The starting design was an antibody Fv modelled against the Defence against restriction A C-terminal domain-containing protein, with loops from both chains gathered around the target's C-terminal tail. All structures and binding effects described here were predicted by computation, not measured in a laboratory.

Target sequence: MKYKYYSLERPVMPGTYPKPKDNPAMLIHNFNSREYVPEIGRMACGYIEYDKPLENKDIDGYELMPAAFFS

Starting design: VH: EVQLVESGGGLVQPGRSLTLSCGASGFTFSSASMHWVRQAPGKGLEWVSGISKAGDVTGYADSVKGRFIISRDNAKNSLYLHMRSLTAEDTALYYCAKLAPRRRPTDYALDYWGQGTLVTVSS VL: QSVLTQPPSVSAAPGQKVAISCSGSTSNMGSTSVSWYQQFPGTAPKLLLYDDDKRPSGIPDRFSGSKSGTSATLGITGLQTGDEAVYFCSTLDVALKALLFGGGTKLTVL

Backbone model:
């Protein structure tokens, strides 16, 4: 199962996403510009996918948002 | 003052359909995602469904997928739950609830709730 | 059988304190913030705490929250008979894409 997180404030690049033990990033996709994402009801710059869920502190600390739910 | 008022509950036979409504006031309705949460008599709370502020994204609990359809009309400040193929397990008080304005991406609190409308599914 | 596990009941005397636990998993309690709701008999739930430990306006500071790992705790000090209610924890599960509620804890003030 893939866990998708939108990067709310910046493109996904080295230093902008967490690297949890045994949970490497599986996919990175950046938009050409910041755009509205209906799935989360907010603007975002891109997204990143992981094989396992991220911890609360990493999601909040890196200003990510789970694609799992809308706002 | 935020107010959420549910209506449309009643007694229905198994296999029938029912539509619930929730009228909203006291906040900008189109700025908040809206949710249905139900509570069977003497039981706990169960999230049923949610809908994004624009109405273009929906979510459902597994127990209701394929049978229930959530919708909203932002011009009328109204939220709806269209329920089909009802069973006794759907008997509950159905609450309309509003997602709180978010400060952090992982905070999904429901800050205002209606009084609920009772759905009884019985032969 | 809630995914989020709470004790069914707790009790203490007026003026005492209690802690109500809520246990989840990495896809819910470990990934997203906990909210707590208070429900008096015959009324709708009311938001008591959000974002793990924040109080909405009007909630006194004798209600507190904490979260560590996949477990959260609601603390209530200076218990009053008016605190008798059912308390629910809630968090989003990112695998199920659903808001979860615990089974509820009935607080009795004796």
């Amino acid at each position: 199962m893939k866990y998708k997180y939108y990067s709310l404030e910046r493109p996904v690049m080295p230093g902008t996403y967490p690297k949890p033990k045994d949970n490497p990033a599986m996919l990175i996709h950046n938009f050409n510009s910041r755009e509205y994402v209906p799935e989360i009801g907010r603007m975002a710059c891109g997204y990143i996918e992981y094989d396992k869920p991220l911890e609360n502190k990493d999601i909040d600390g890196y200003e990510l948002m789970p694609a799992a739910f809308f706002s | 003052e935020v107010q959420l008022v549910e209506s449309g509950g009643g007694l229905v036979q198994p296999g029938r359909s029912l539509t619930l409504s929730c009228g909203a006031s006291g906040f900008t309705f189109s700025s908040a995602s809206m949710h249905w949460v139900r509570q069977a008599p003497g039981k706990g709370l169960e999230w049923v469904s949610g809908i994004s502020k624009a109405g273009d994204v929906t979510g459902y609990a597994d127990s209701v997928k394929g049978r229930f359809i959530i919708s909203r009309d932002n011009a009328k400040n109204s939220l709806y739950l269209h329920m089909r193929s009802l069973t006794a397990e759907d008997t509950a008080l159905y609450y309309c609830a509003k997602l709180a304005p978010r400060r952090r991406p992982t905070d999904y609190a429901l800050d205002y709730w209606g009084q609920g409308t009772l759905v009884t599914v019985s032969s | 059988q809630s995914v989020l596990t709470q004790p069914p009941s707790v009790s203490a005397a007026p003026g005492q304190k209690v802690a109500i636990s809520c246990s989840g998993s990495t896809s819910n309690m470990g990934s997203t913030s906990v909210s707590w709701y208070q429900q008096f008999p015959g009324t709708a739930p009311k938001l008591l705490l959000y974002d793990d430990d924040k109080r909405p306006s009007g909630i006194p500071d004798r209600f507190s929250g904490s979260k560590s790992g996949t477990s959260a705790t609601l603390g209530i000090t200076g218990l009053q008979t008016g605190d008798e209610a059912v308390y629910f924890c809630s968090t989003l599960d990112v695998a199920l894409k659903a808001l979860l509620f615990g089974g509820g804890t009935k607080l009795t003030v004796l």

Numbering runs sequentially along each chain. Antibody residues are marked VH or VL, and residues without a prefix belong to the target.

In the tail, F69 lay against VH H35, VH W47, VH Y108, VL L92 and VL L99, while F70 met CDR-H1 and CDR-H2. CDR-H3 reached a target helix, where VH R104 formed a salt bridge with D60, and VH T106 hydrogen-bonded to D60 and rested on I59. CDR-L1 bonded to the backbone of L54 and N56, and CDR-L3 covered M1, Y3, P66 and A68.

## Round 1: VH 106, VL 92 and VL 95

The variant with VH T106S, VL L92F and VL A95G gave a loss in predicted affinity. Serine at VH 106 still hydrogen-bonded to D60 but, lacking threonine's methyl group, no longer packed against I59 and D60. Glycine at VL 95 let go of M1 and only grazed Y3. VL F92 reached F70 as well as F69, but that apparently did not repay the packing lost elsewhere. The starting design remained the baseline.

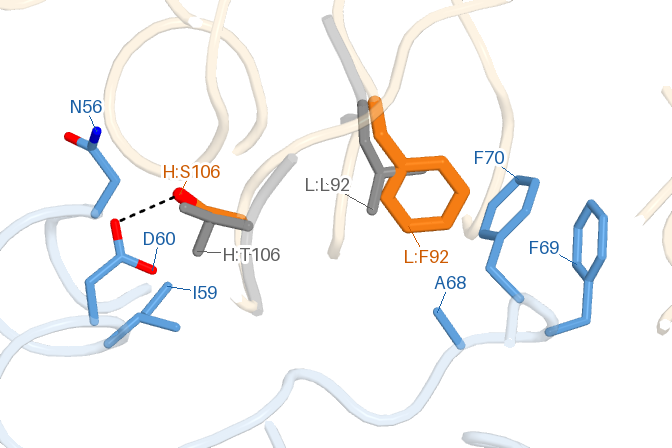
VH T106S and VL L92F near target I59, D60, F69 and F70, with old side chains in gray, new ones in orange and target residues in blue. These views use one predicted model apiece and draw its polar contacts as dashes; a bond that most other predictions lack is treated as absent in the text.

## Round 2: VH 105, VH 108 and VL 33

The binder bearing VH P105D, VH Y108L and VL S33P was predicted to engage the target far less tightly than the baseline. It could not be placed reliably, so only the old contacts offered clues. VH P105 had lain against L8 and M65, a greasy spot that probably suits a carboxylate poorly, and VH Y108 had set its ring against F69. VL S33 had only brushed N56.

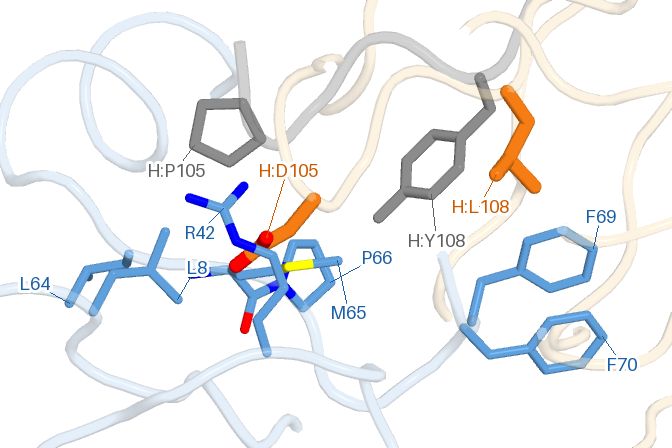
VH P105D and VH Y108L laid onto the baseline pose, beside target L8, M65 and F69.

## Round 3: VH 51, VH 59 and VH 106

The VH I51V, VH G59A and VH T106N variant showed greatly reduced binding in the prediction, with no dependable pose. VH I51 and VH G59 had been at the fringe of F70, whereas VH T106 had held I59 and D60. Asparagine can hydrogen-bond but lacks threonine's compact, branched shape, which may have mattered against the helix.

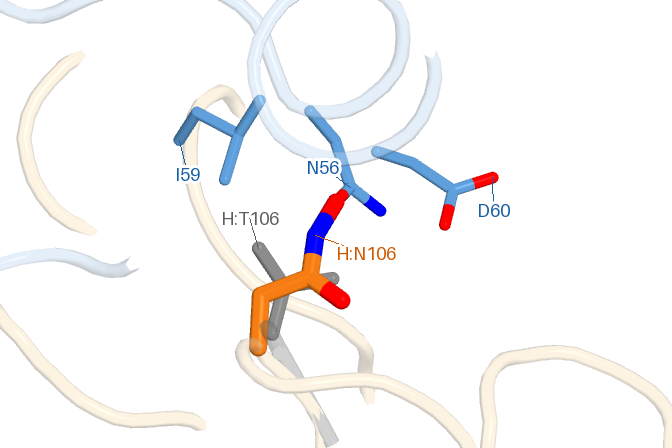
VH T106N with target N56, I59 and D60.

## Round 4: VH 105, VL 30 and VL 92

With VH P105S, VL G30R and VL L92F, predicted binding improved. Serine at VH 105 gave up L8, kept M65 and made a hydrogen bond to the L64 backbone, to which proline had nothing to donate. Arginine at VL 30 preserved the backbone bond to N56 while lying along E55 and forming a salt bridge with it. Nearby, VH T106 now both packed against and bonded to N56, and VL S33 also bonded to it.

VL F92, by contrast, lost F69 and scarcely reached A68, and VH H35 and VH W47 lost F69 too. The new polar contacts therefore seemed the likelier source of the gain, though no mutation was tested alone. All three were carried into the new baseline.

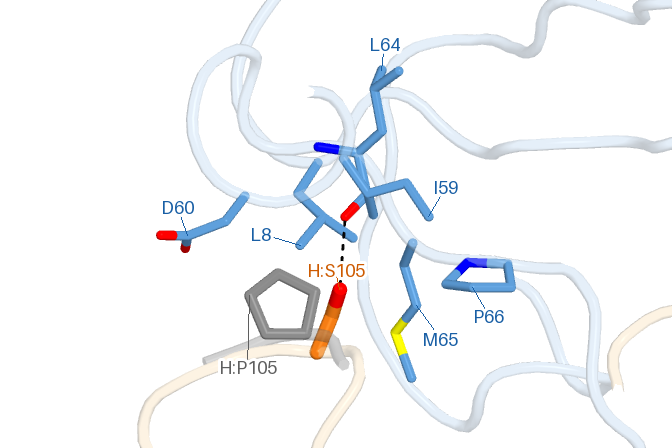
VH P105S with target L8, L64 and M65.

## Round 5: VH 56, VL 27 and VL 32

The combination of VH D56Y, VL S27P and VL T32L was predicted to be strongly affinity-lowering, and no convincing complex emerged. The old residues had all been peripheral: VH D56 near Y36 and P38, VL S27 near P53, and VL T32 near N56. Such faint contacts did not explain the loss, though the changes may have distorted CDR-L1.

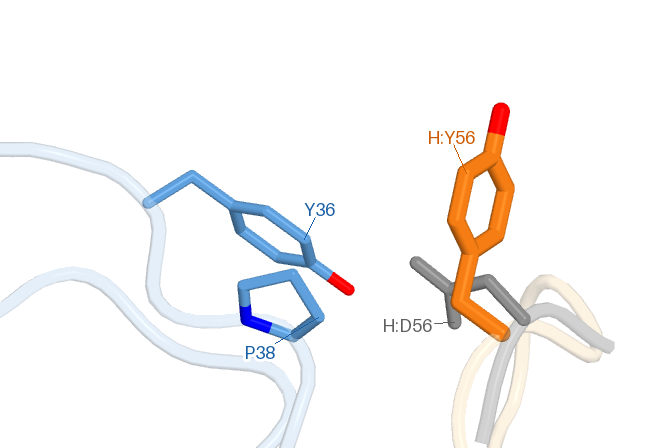
VH D56Y laid onto the baseline pose, beside target Y36 and P38.

## Round 6: VH 106, VL 30 and VL 96

VH T106G, VL R30G and VL L96E brought a large loss in predicted affinity and left the pose uncertain. The glycines removed the VH side chain that held N56 and I59 and the VL side chain that paired with E55, plausibly loosening the grip on the helix region. VL L96 had made no consistent contact.

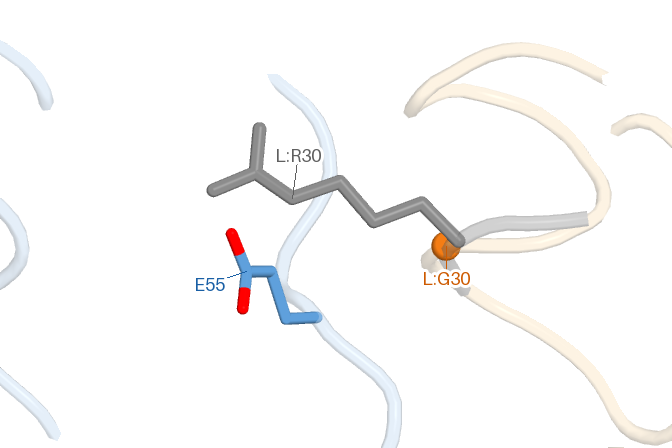
VL R30G with target E55.

## Round 7: VH 57, VH 105 and VL 32

The binder bearing VH V57R, VH S105F and VL T32L was expected to hold the target much less tightly than the baseline. VH V57 had fitted against P38 and E39, VH S105 against M65 and the L64 backbone, and VL T32 lightly against N56. Each replacement was larger, so crowding was a reasonable guess, but there was no trustworthy pose to confirm it.

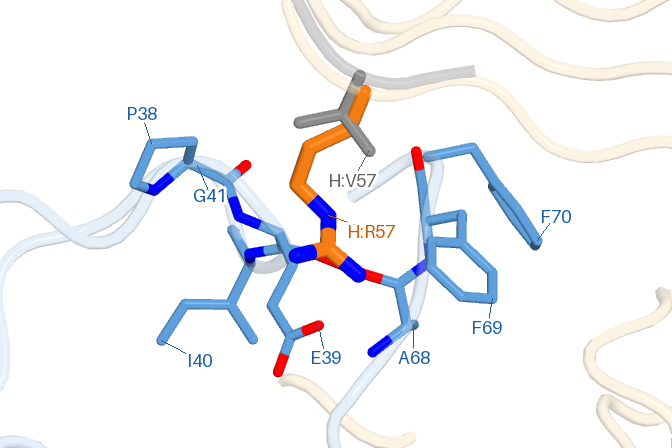
VH V57R laid onto the baseline pose, near target P38, E39 and F70.

## Round 8: VH 106, VL 31 and VL 99

The VH T106L, VL S31R and VL L99N variant showed sharply reduced computed binding and found no settled position. VH T106 had hydrogen-bonded to N56, and VL S31 to the L54 backbone. Leucine has no hydroxyl and arginine is far longer than serine, so both close polar contacts may have been disrupted. VL L99 had no regular contact in this baseline.

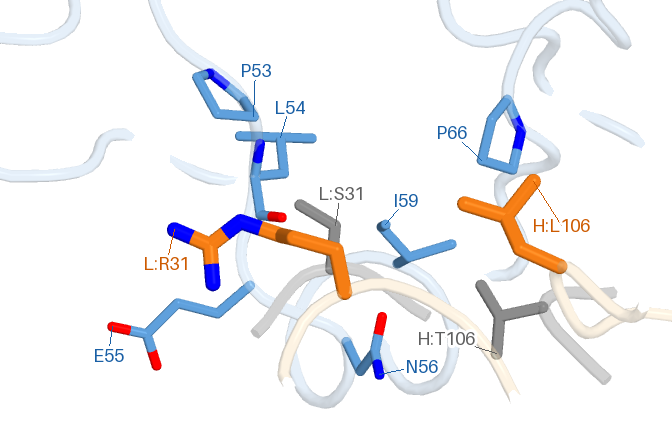
VL S31R and VH T106L with target L54, N56 and I59.

## Round 9: VH 56, VH 106 and VL 32

With VH D56K, VH T106N and VL T32V, modelled binding suffered badly, and the complex could not be defined. Of the old residues, only VH T106 had been closely engaged, with N56 and I59. Asparagine there had now accompanied a large loss with different partner mutations, which cast suspicion on it without isolating it.

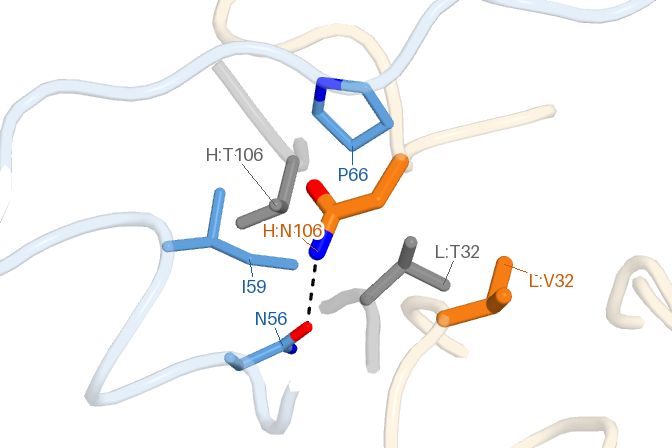
VH T106N and VL T32V with target N56, I59 and P66.

## Round 10: VH 50, VH 108 and VL 32

The set VH G50F, VH Y108M and VL T32V was computed to be strongly affinity-lowering. Contact with the tail's aromatic rings actually grew: VH F50 pressed on F70, and VH M108 on F69 and F70, where the old residues had only skimmed F70. VL V32 stayed marginal. However, VH R102 lost a hydrogen bond to S71 and VH T106 lost its packing on N56, suggesting that the new fit at the tail came at the expense of CDR-H3.

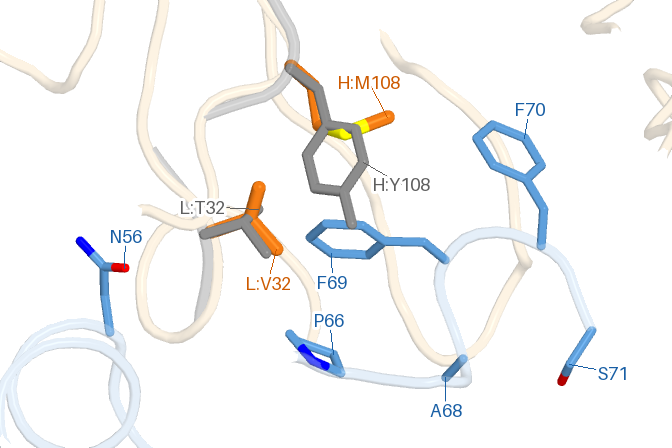
VH Y108M and VL T32V with target N56, F69 and F70.

## Round 11: VH 52, VH 106 and VL 94

VH S52T, VH T106P and VL V94I produced a steep drop in predicted affinity, with no reliable structure of the complex. Proline removed the hydroxyl of VH T106, a hydrogen-bond partner of N56, and would also constrain the loop. The other changes were conservative, each adding a carbon where VH S52 had grazed F70 and VL V94 had rested on Y3 and P66.

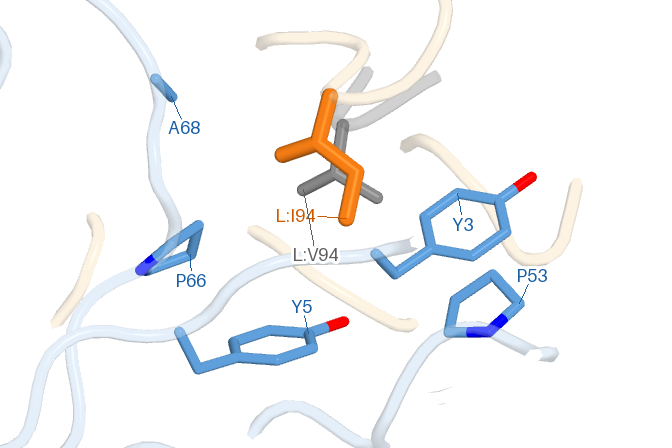
VL V94I with target Y3, P66 and A68.

## Round 12: VH 52, VH 58 and VL 92

The binder bearing VH S52N, VH T58E and VL F92L was predicted to engage the target more tightly than the baseline. Asparagine at VH 52 reached further than serine, hydrogen-bonding to the P38 backbone and packing against F70. Restoring leucine at VL 92 recovered the contact with F69, whose ring may nest better against the smaller aliphatic side chain. VH 58 went from no steady contact to a slight touch on F70, leaving its role unclear. This variant became the baseline, retaining VH S105 and VL R30.

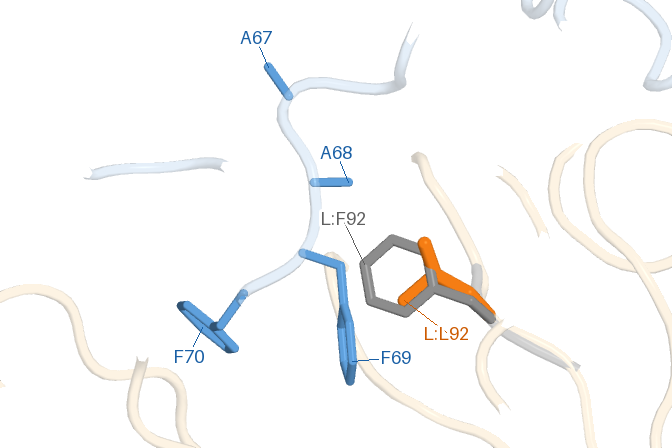
VL F92L with target A68, F69 and F70.

## Round 13: VH 52, VH 104 and VL 92

The VH N52S, VH R104N and VL L92Y variant showed much weaker predicted binding. Serine at VH 52 surrendered the P38 bond and the F70 packing. Asparagine at VH 104 reduced the salt bridge with D60 to a neutral hydrogen bond, and tyrosine at VL 92 sat on A68 and F70 instead of F69. Contacts to N56 also thinned, so any of the three could have contributed.

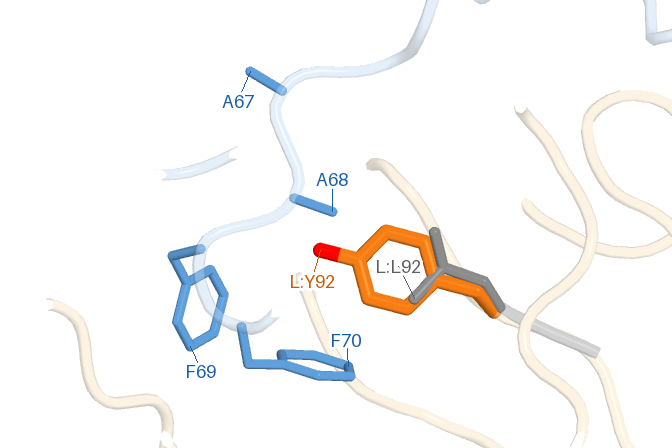
VL L92Y with target A68, F69 and F70.

## Round 14: VH 56, VL 52 and VL 99

With VH D56N, VL D52S and VL L99T, predicted binding suffered heavily. VH 56 still only brushed P38, while VL 52 and VL 99 lost slight contacts with N56 and F69, respectively. VH S105 and VH T106 gained bonds to D60, but VH T106 left P66 and VL S33 lost its bond to N56. These modest exchanges did not readily account for so large a loss.

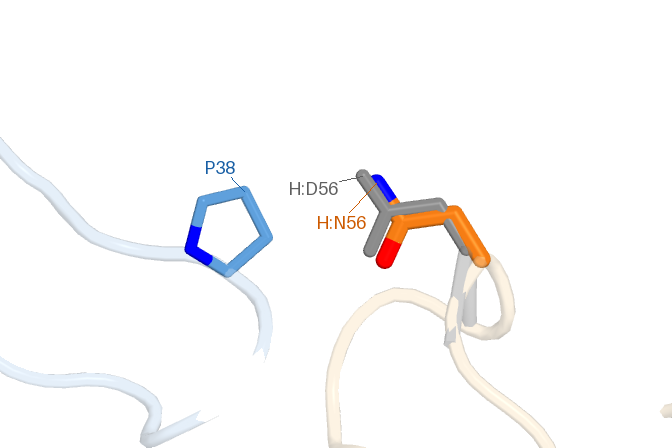
VH D56N with target P38.

## Round 15: VH 59, VH 102 and VL 31

The variant with VH G59S, VH R102K and VL S31K was modelled as severely affinity-lowering and had no credible pose. VH R102 had bonded to S71 and VL S31 to the L54 backbone, with VH G59 just reaching F70. Lysine keeps arginine's charge but not its bonding geometry, and it may simply have been too long to replace serine at VL 31.

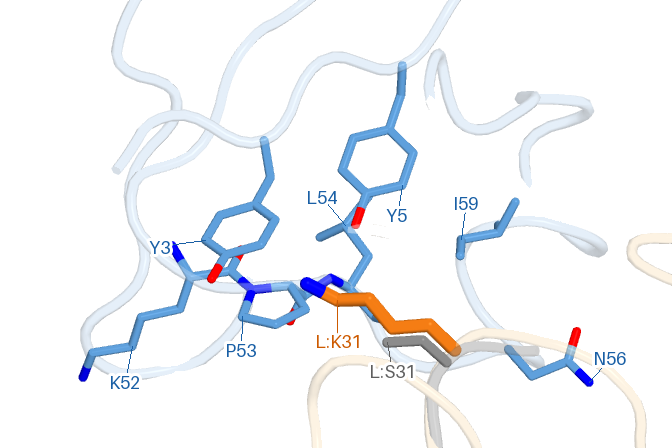
VL S31K laid onto the baseline pose, near target P53, L54 and N56.

## Round 16: VH 53, VL 52 and VL 92

VH K53G, VL D52N and VL L92F gave a loss in predicted affinity. Glycine removed the VH 53 side chain that had rested on S71. VL N52 gained a hydrogen bond to N56, and VL F92 kept F69 while adding A68. Meanwhile, VH T106 traded its packing on N56 and P66 for D60. That shift and the weaker hold on S71 may have outweighed the additions.

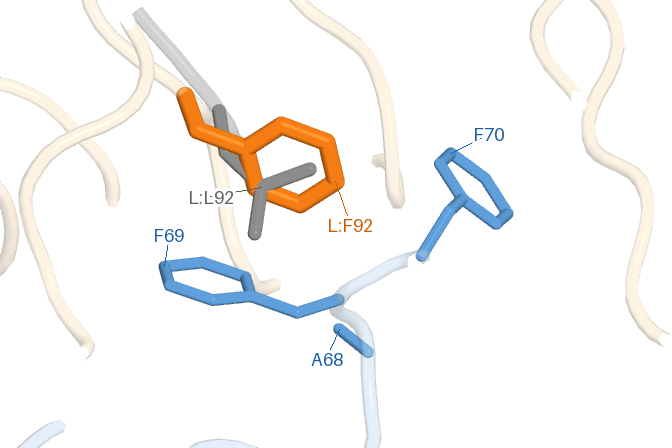
VL L92F with target A68, F69 and F70.

## Round 17: VH 108, VL 31 and VL 95

The binder bearing VH Y108N, VL S31V and VL A95M was computed to bind far less tightly than the baseline, and its placement was unresolved. The mutations took an aromatic ring away from F69, removed a hydroxyl beside the L54 backbone and put a long side chain where alanine had fitted against Y3. Each was a plausible cost.

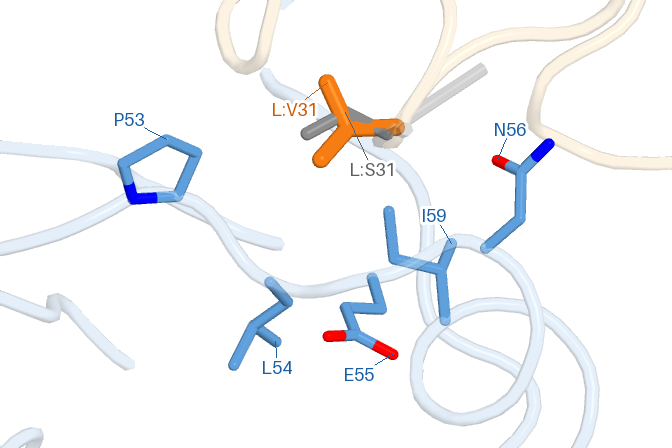
VL S31V with target L54, E55 and N56.

## Round 18: VH 57, VH 106 and VL 97

The VH V57Y, VH T106H and VL K97V variant showed greatly reduced binding in the model. VH Y57 left P38 to lie on F69 and F70. VH H106 kept I59 and P66 and reached Y5, but held N56 only through a backbone bond. VL V97 touched F69, giving up lysine's salt bridge with E39 and its packing on A68. The bond from VH R102 to S71 also went. As in round 10, more packing on the tail did not appear to compensate for lost polar contacts.

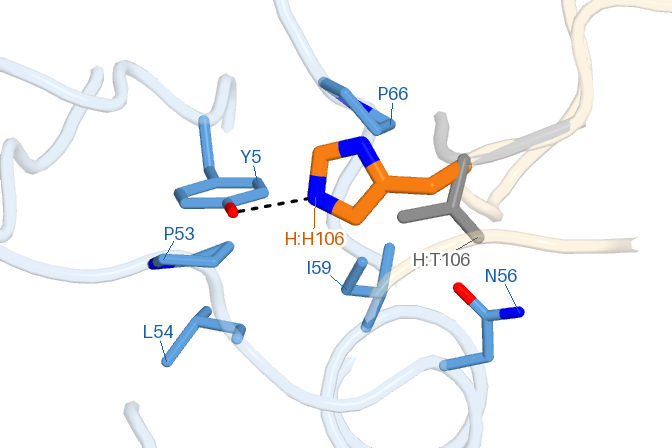
VH T106H near target Y5, N56, I59 and P66, with the baseline binder laid onto the new pose.

## The resulting design and the target's preferences

The best design came from round 12 and was predicted to bind far better than the start. It carried VH S52N, VH T58E, VH P105S and VL G30R, with VL 92 back at leucine.

Final design: VH: EVQLVESGGGLVQPGRSLTLSCGASGFTFSSASMHWVRQAPGKGLEWVSGINKAGDVEGYADSVKGRFIISRDNAKNSLYLHMRSLTAEDTALYYCAKLAPRRRSTDYALDYWGQGTLVTVSS VL: QSVLTQPPSVSAAPGQKVAISCSGSTSNMRSTSVSWYQQFPGTAPKLLLYDDDKRPSGIPDRFSGSKSGTSATLGITGLQTGDEAVYFCSTLDVALKALLFGGGTKLTVL

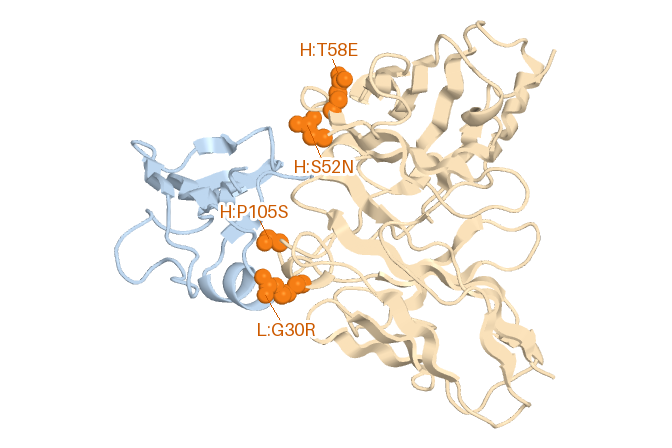
The whole final complex, with the target in pale blue, the binder in pale orange and side chains that differ from the start as orange spheres.

Because mutations always came in groups, preferences at single positions remained inferences. At the tail, the predictions favored a snug cradle: VH H35, VH Y108 and VL L92 against F69, and VH S33, VH N52 and VH V57 against F70, with VH K53 and VH R102 at S71. Leucine seemed the best choice at VL 92, although phenylalanine was tolerated in one improved variant. Small hydrophobic side chains at VL 94 and VL 95 suited the patch around Y3.

Around the helix, the predictions favored threonine at VH 106, which combined a hydrogen bond to N56 with packing on I59 and P66. They also favored short polar residues facing exposed target backbone: VH N52 at P38, VH S105 at L64 and VL S31 at L54. The target's acidic residues were best met by long basic side chains, with VL R30 at E55, VH R104 at D60 and VL K97 at E39.

The changes to avoid were replacing VH T106 or VL S31, removing those salt bridges, and adding bulk around F69 and F70 at the expense of polar contacts. Even lightly engaged positions deserved caution, since every variant that altered VH D56 or VL T32 was predicted to bind far worse.